# Side-chain edits to a minibinder for an IS66 family transposase

A lone cysteine, followed along its helix by two acidic residues, marks one edge of the site studied here. The target was an IS66 family transposase from an unclassified Halorhodospira, possibly a single domain of it, and the binder was a 63-residue minibinder.

Target sequence: KKLARQGASRGALPENLPREPKRHDYTDEQRRELEARYGPLEEVSVEITETLEYRPGSFYVLRHERPNYAVTDESGERTIITPDKSTAPIPGSQAGVTLIAHAILSKVDDKLPLNRIANQFARDGMKLPRQRLDDYFSSAARVLAPVATCIHEDALNS

Starting binder sequence: SPLRMYVAALRFLAALRRARRRGPPDPILDEFIEAVEPIIPWLRREVRREARRRGLHGFLDDQ

A model of the two together, with the target as the first chain:
Amino acid sequence: KKLARQGASRGALPENLPREPKRHDYTDEQRRELEARYGPLEEVSVEITETLEYRPGSFYVLRHERPNYAVTDESGERTIITPDKSTAPIPGSQAGVTLIAHAILSKVDDKLPLNRIANQFARDGMKLPRQRLDDYFSSAARVLAPVATCIHEDALNS
Amino acid sequence: SPLRMYVAALRFLAALRRARRRGPPDPILDEFIEAVEPIIPWLRREVRREARRRGLHGFLDDQ
């Protein structure tokens, strides 16, 4: 019920975890095309979102930065453009892709039931109870449906 | 067991790549592929470490 370091309704992840920045900007080609259309791109702000990530032995927070550019369109109106990139593989969740991938791989190992996975994550710095892990698996199933289809087909062809 | 997890990771990555090839471009599948790829060599090292503890020197010895 109670997660000591993470509020259920907030976007903030525990401050004691290290933050790694990751900038998501237009490619050089995209920038050239946009500048040809709109003129120089003026960065006026940055969108920050955070995801909880995992690497063996530790948790970290990936701090996704996407610049907001002010541009003037052909009609003379100012508008904001920002690079169009999803940083949250499960909508409404702060679980990052590396955490979800590692949890999935730990789950398929017959010797790692959910409570042992949760204990392993707690030793690595983050208390993620079984219910939270189960929610991650349930939410990931929709996103990974094409992968599940491929796995099912492999079993039929063996 | 690190060996079971290693085999599972190889199968998961293969399925991810196949699903990505079969459908339209999918940035989420691309992110999963990128996340799983570095797990493979880490698990390989864990399997080799476990094999050495059991006296099976040279198991999975390649680049």

All structures and outcomes were computed rather than measured, with each edit judged by how a structure prediction model rated the interface.

In the starting complex, the binder's first helix laid Met5, Ala9, Phe12, Ala15, Leu16 and Ala19 across a nonpolar target surface that included Leu105 and Val147. Binder Arg18 and Arg22 flanked the cysteine, Cys150, and paired with target Asp154 and Glu153. The second helix presented Ile28, Glu31, Phe32, Ala35, Ile39 and Trp42. Each step edited the best design so far, termed the incumbent.

## Step 1: Phe32Trp

Predicted affinity fell sharply with Phe32Trp, in the second helix. The phenylalanine had rested among target Val97, Ile100, Ala101 and Leu144, whereas the variant could not be placed reliably on the target. The larger indole probably exceeded the room in this nonpolar pocket.

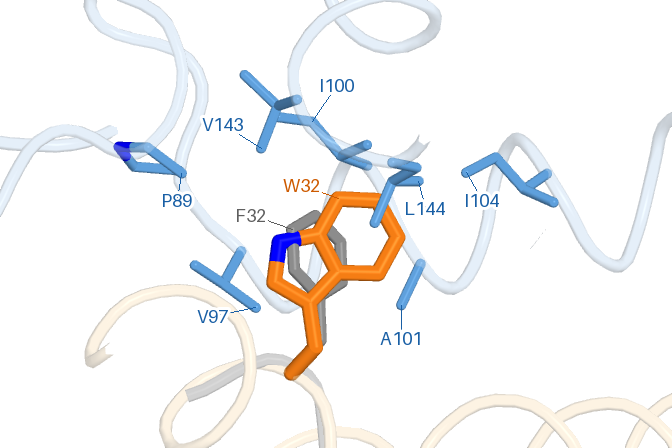
Phe32Trp is overlaid on the earlier pose near target Val97, Ile100 and Leu144, with the old side chain gray, the new one orange and target residues blue. Here and below, any dashes link polar atoms that lie close in one sampled model; the description keeps to bonds found in a majority of the models.

## Step 2: Ala15Arg and Leu16Tyr

The first-helix pair Ala15Arg and Leu16Tyr was expected to give a much weaker binder. Ala15 had contacted target Ile151, and Leu16 target Val147, but no dependable complex emerged after the edits. Either charge or bulk may have disrupted this close hydrophobic fit.

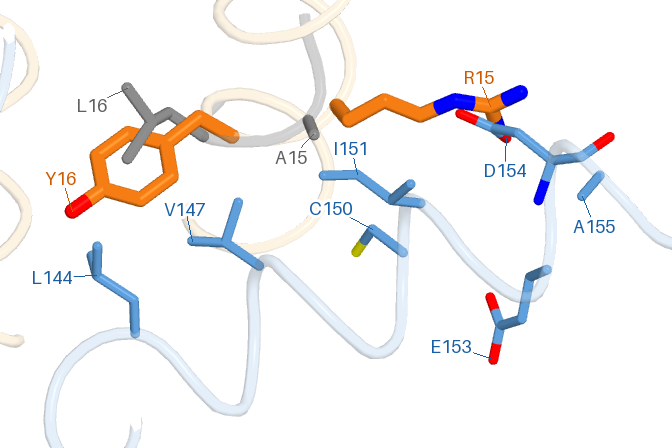
Ala15Arg and Leu16Tyr are superimposed on the earlier pose beside target Val147, Cys150 and Ile151.

## Step 3: Ser1Lys

Ser1Lys, at the binder's amino terminus, left predicted binding essentially unchanged and was not kept. A backbone hydrogen bond to target Asp109 gave way to a glancing contact. A lysine on a presumably mobile chain end seemed to gain little from the nearby acid.

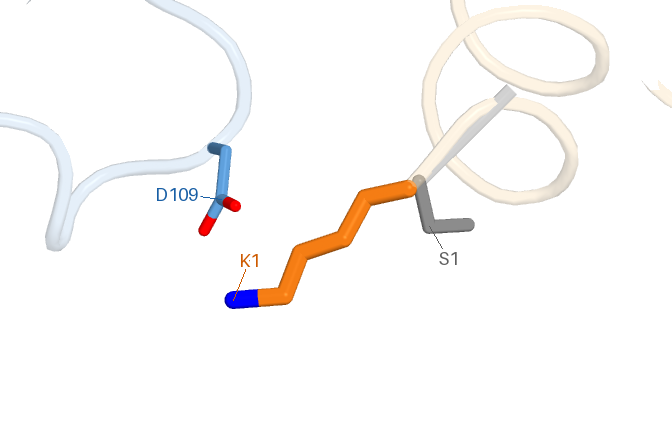
Ser1Lys is shown with target Asp109.

## Step 4: Ala19Lys

Ala19Lys was expected to reduce affinity greatly. This first-helix alanine had sat against target Pro146 and Val147, and with lysine the binder's position became uncertain. A space suited to a methyl group probably could not accept a long, charged chain.

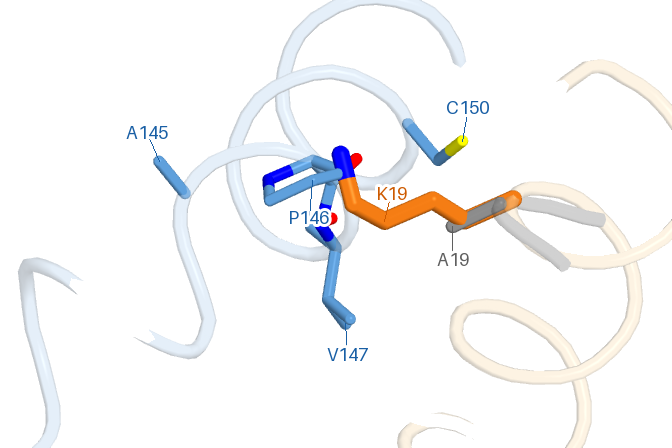
Ala19Lys is overlaid on the earlier pose next to target Pro146, Val147 and Cys150.

## Step 5: Ala15Met and Arg18Met

Combining Ala15Met with Arg18Met gave a design far inferior by the score. No reliable binding mode remained, where previously Ala15 had met target Ile151 and Arg18 had covered Cys150 while pairing with Asp154. Crowding at position 15 and loss of the salt bridge were both plausible causes.

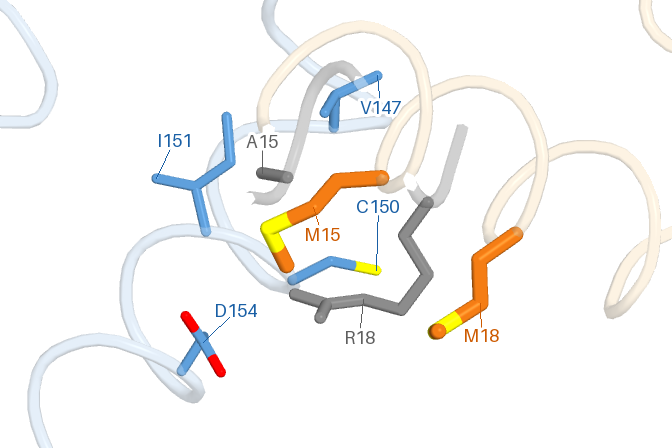
Ala15Met and Arg18Met appear with target Cys150, Ile151 and Asp154.

## Step 6: Pro27Gly

Predicted binding was improved by Pro27Gly, early in the second helix, and the variant became the incumbent. Neither residue touched the target consistently, so contacts did not explain the gain. Exchanging rigid proline for flexible glycine may have let the helix settle more favorably.

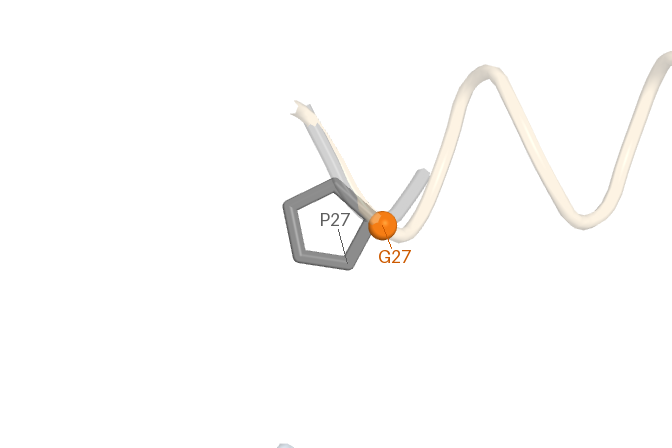
Pro27Gly is shown with no target residue near enough to draw.

## Step 7: Phe12Leu and Arg22Glu

With Phe12Leu and Arg22Glu, both in the first helix, predicted affinity fell steeply. Phe12 had lain on target Leu105 and Val147, while Arg22 had contacted Cys150 and formed a salt bridge with Glu153. The variant lacked a trustworthy pose. Leucine may have underfilled the ring's space, or glutamate may have been repelled by the target's acids.

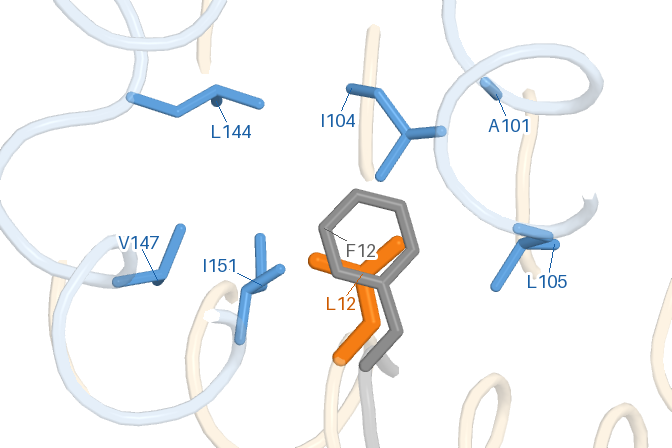
Phe12Leu is shown among target Ile104, Leu105, Leu144 and Val147.

## Step 8: Arg4Asn and Glu31Leu

Arg4Asn and Glu31Leu together were expected to enhance affinity, and both were carried forward. Binder position 4, in the first helix, only grazed target Asp109 before and after. In the second helix, Glu31 had contacted just target Val97, whereas leucine also reached the loop residues Ser86, Thr87 and Ala88. Binder Phe32 gained target Pro89, although Arg22 lost Cys150. Broader packing by the leucine was the likelier explanation, but this step did not separate the edits.

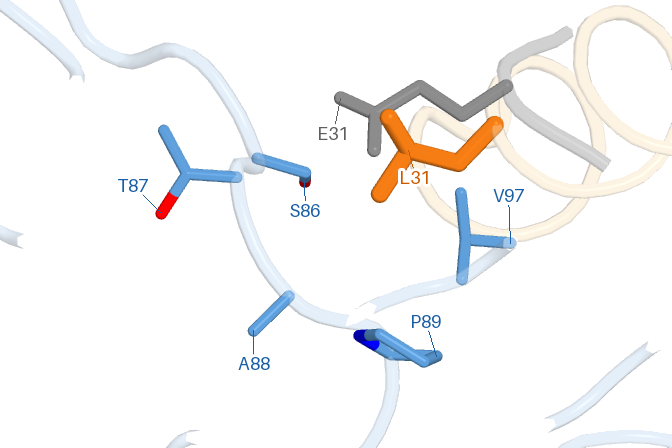
Glu31Leu is shown beside target Ser86, Thr87, Ala88, Pro89 and Val97.

## Step 9: Gly27Glu and Leu31Glu

Predicted binding was greatly reduced by Gly27Glu with the reversion Leu31Glu. Glu27 now leaned on target Ser86, but Glu31 merely brushed Ser86, Pro89 and Val97, and binder Met5 and Phe12 lost contact with target Asp109 and Leu144, respectively. A carboxylate probably substituted poorly for leucine, though removing the glycine may also have mattered.

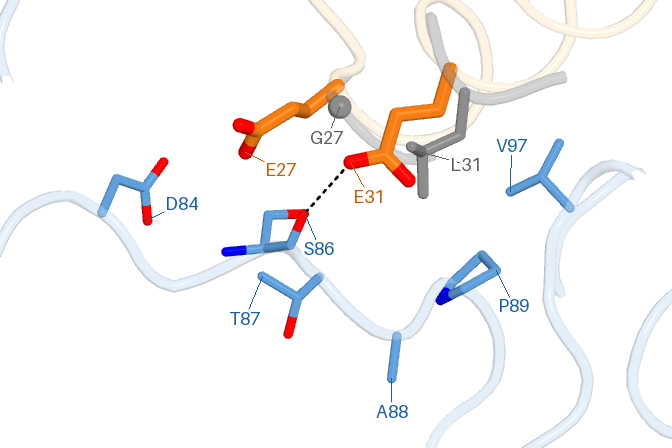
Leu31Glu and Gly27Glu appear near target Asp84, Ser86, Pro89 and Val97.

## Step 10: Arg18Val and Leu31Tyr

The variant bearing Arg18Val and Leu31Tyr was expected to be a far weaker binder. Val18 still touched target Cys150 but could not pair with Asp154. Tyr31 hydrogen-bonded to target Ser86 and kept Val97, yet gave up Thr87 and Ala88, while binder Phe32 lost target Pro89 and Ala101. The new hydrogen bonds apparently did not repay the lost packing and charge pairing.

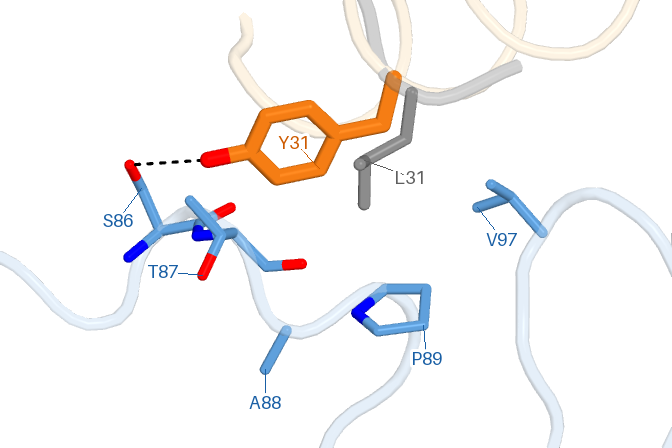
Leu31Tyr is shown with target Ser86, Thr87, Ala88 and Val97.

## Step 11: Met5Arg and His57Pro

Predicted affinity rose with Met5Arg and His57Pro, and this design became the incumbent. In the first helix, Met5 had contacted target Leu105 and Asp109, the latter also through a backbone hydrogen bond. Arg5 retained Leu105 and instead lay against target Ser106, hydrogen-bonding to it. Arginine's aliphatic stem and polar tip plausibly suited this border of the hydrophobic patch. Binder loop position 57 had no persistent target contact in either form, although an indirect contribution remained possible.

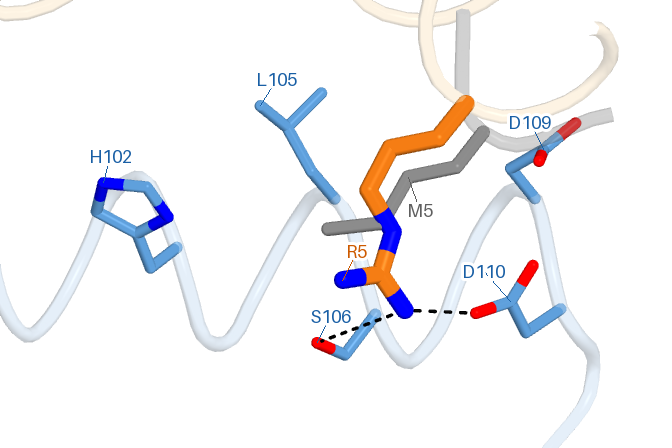
Met5Arg is shown next to target Leu105, Ser106 and Asp109.

## Step 12: Val36Met and Pro38Gly

The second-helix edits Val36Met and Pro38Gly left predicted binding about level, so the incumbent stood. Val36 had scarcely reached target Ala101, whereas Met36 rested on Leu105, and position 38 stayed clear of the target. Binder Phe12 and Ile39 lost Leu105 and Ala35 lost target Thr98, suggesting that packing had only been redistributed. A new salt bridge from binder Glu34 to target Lys22 brought no net gain.

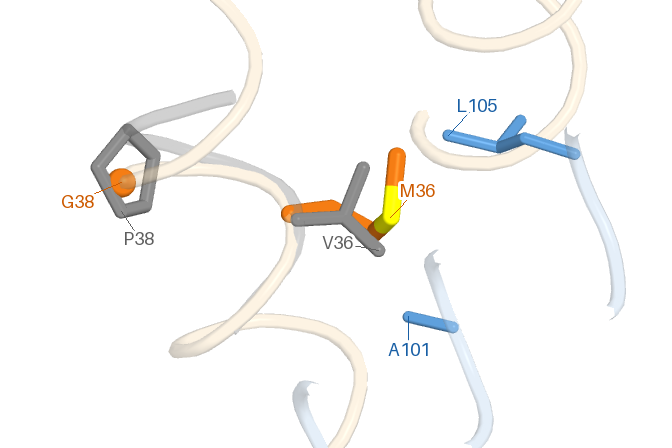
Val36Met and Pro38Gly appear with target Ala101 and Leu105.

## Step 13: Val36Phe

Val36Phe was comparable to the incumbent by the score and was not adopted. The ring engaged target Ala101 and Leu105, and binder Glu34 paired with target Lys85. However, binder Phe12, Phe32 and Ala35 lost target Leu105, Ala101 and Thr98, respectively. The added bulk seemed to claim surface that its neighbors had already covered.

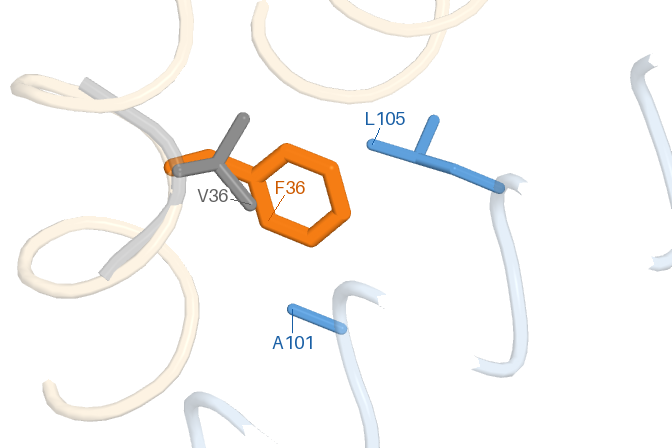
Val36Phe is shown beside target Ala101 and Leu105.

## Step 14: Leu31Ser and Ile39Arg

A large fall in predicted affinity followed Leu31Ser and Ile39Arg. Ser31 kept target Val97 but none of the loop from Ser86 to Pro89. Further along the second helix, Arg39 hydrogen-bonded to target His102 in place of isoleucine's packing against His102 and Leu105, and binder Arg5 lost target Ser106. Both edits removed nonpolar contact, so either could have been responsible.

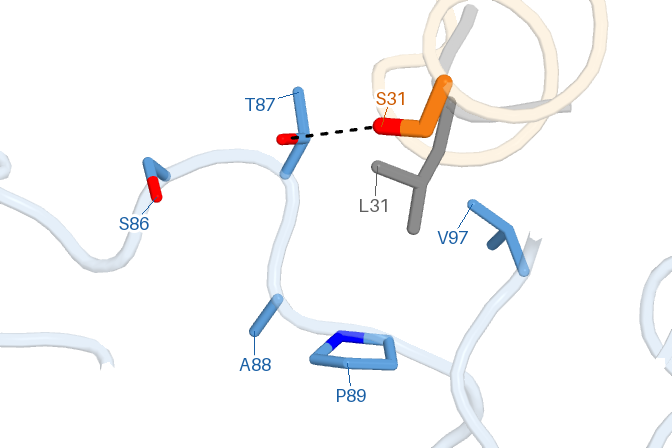
Leu31Ser is shown with target Val97 and residues Ser86 to Pro89.

## Step 15: Val36Met and Pro41Arg

Pairing Val36Met with Pro41Arg made little difference to predicted binding, and neither was retained. Met36 only skimmed target Ala101 and Leu105, while position 41, also in the second helix, made no lasting contact as either residue. Binder Phe12 and Ile39 again lost target Leu105, and Ala35 lost Thr98, at no evident cost.

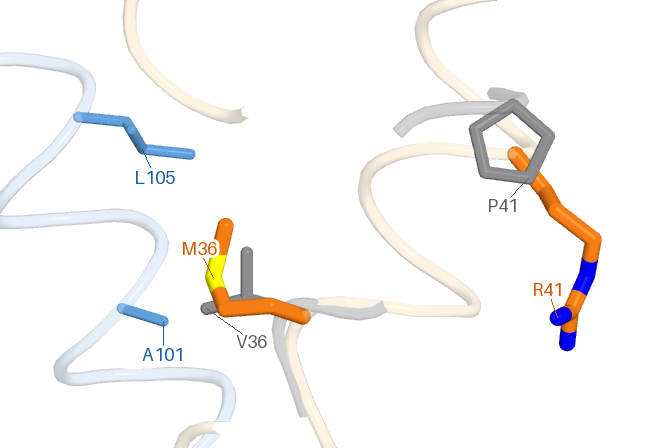
Val36Met and Pro41Arg are drawn with target Ala101 and Leu105.

## Step 16: Val36Met

Predicted binding was essentially unchanged by Val36Met alone, and valine was kept. Methionine contacted target Leu105 and binder Arg5 gained target Asp109, but Phe12, Ala35 and Ile39 suffered the same losses as before. This supported the inference that larger residues here merely traded contacts.

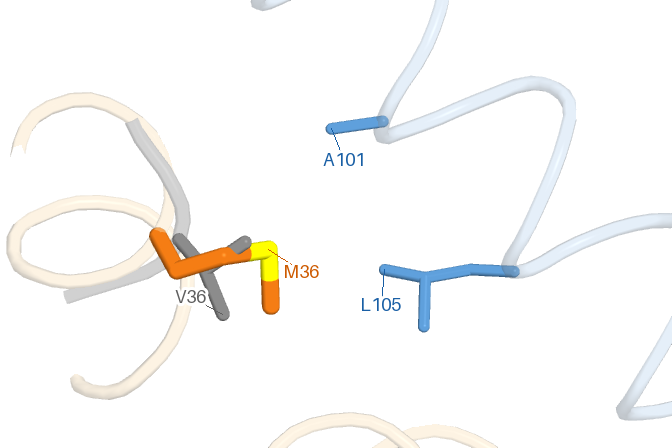
Val36Met is shown near target Ala101 and Leu105.

## Step 17: Arg18Phe and Phe32Tyr

Arg18Phe with Phe32Tyr was expected to reduce affinity. Phe18 stayed on target Cys150 but lacked arginine's hydrogen bond to that residue's backbone and its salt bridges to Glu153 and Asp154. Tyr32 kept most of its pocket, losing target Ala101 and hydrogen-bonding to the backbone of Pro89. Nearby, binder Ile28 and Leu31 lost target Pro89 and Ser86, respectively. The missing charge, or disturbance of the target loop by the hydroxyl, could have accounted for the decline.

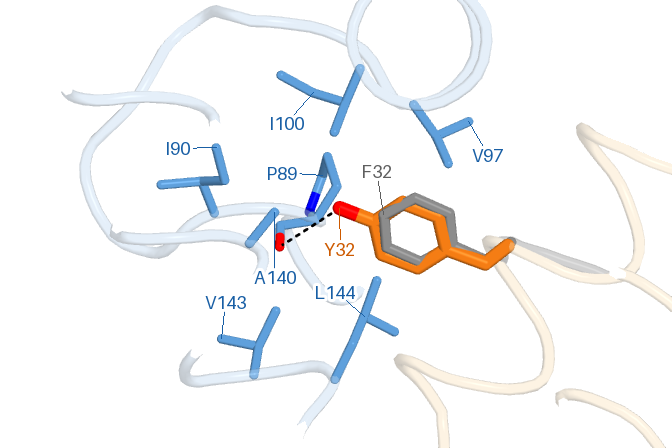
Phe32Tyr is shown among target Pro89, Val97, Ile100 and Leu144.

## Step 18: Leu31Ala

Leu31Ala was inferior to the incumbent by the score. Alanine touched target Val97 but no longer reached Ser86 through Pro89, and binder Phe32 lost target Ala101 as Phe12 gained it. This single edit isolated a contribution from the leucine, most likely its reach to the target loop.

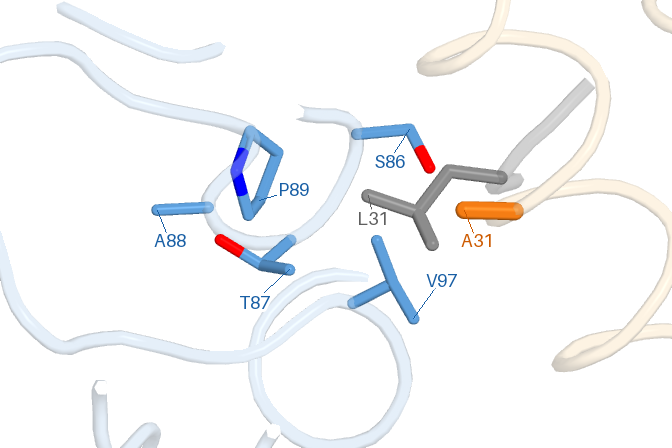
Leu31Ala is shown beside target Ser86, Ala88, Pro89 and Val97.

## The final design

The best design overall arose in step 11 and carried Arg4Asn, Met5Arg, Pro27Gly, Glu31Leu and His57Pro. Its interface was modelled with confidence, and it was expected to be a much stronger binder than the starting design.

Final binder sequence: SPLNRYVAALRFLAALRRARRRGPPDGILDLFIEAVEPIIPWLRREVRREARRRGLPGFLDDQ

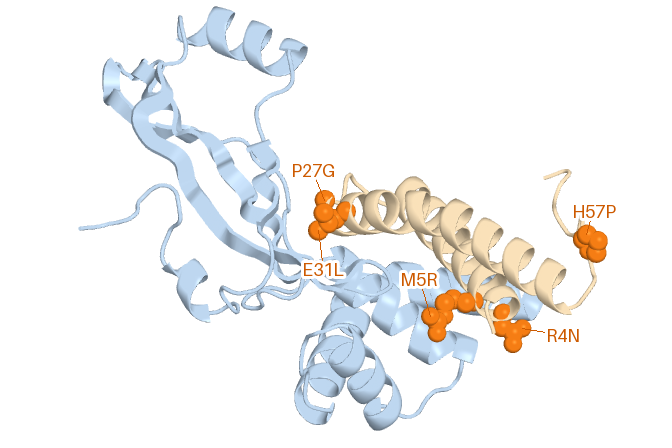
The final complex is shown with the target pale blue, the binder pale orange and the side chains that differ from the start as orange spheres.

## What the target wants from a binder

The predictions favored a closely fitted hydrophobic core, with binder Phe32 in the target pocket formed by Val97, Ile100, Ala101 and Leu144, a small Ala19 against Pro146 and Val147, and Leu31 spanning Val97 and the Ser86 to Pro89 loop. Single edits supported each of these choices. Nonpolar Phe12, Leu16 and Ile39 and a small Ala15 also appeared preferable in the binder, although these were only changed in pairs.

At the margins, the favored designs carried arginine at binder positions 18 and 22, facing target Cys150, Glu153 and Asp154, and at position 5, beside target Leu105 and Ser106. That evidence likewise came from paired edits. Glycine was favored over proline at binder position 27, without a direct contact to explain it.

The predictions argued against tryptophan at binder position 32, long side chains at 15 and 19, loss of positive charge opposite the target's acidic pair, and exchanging nonpolar packing for hydrogen bonds at 31 or 39. Lysine at position 1 and extra bulk at position 36 were tolerated but offered no predicted benefit.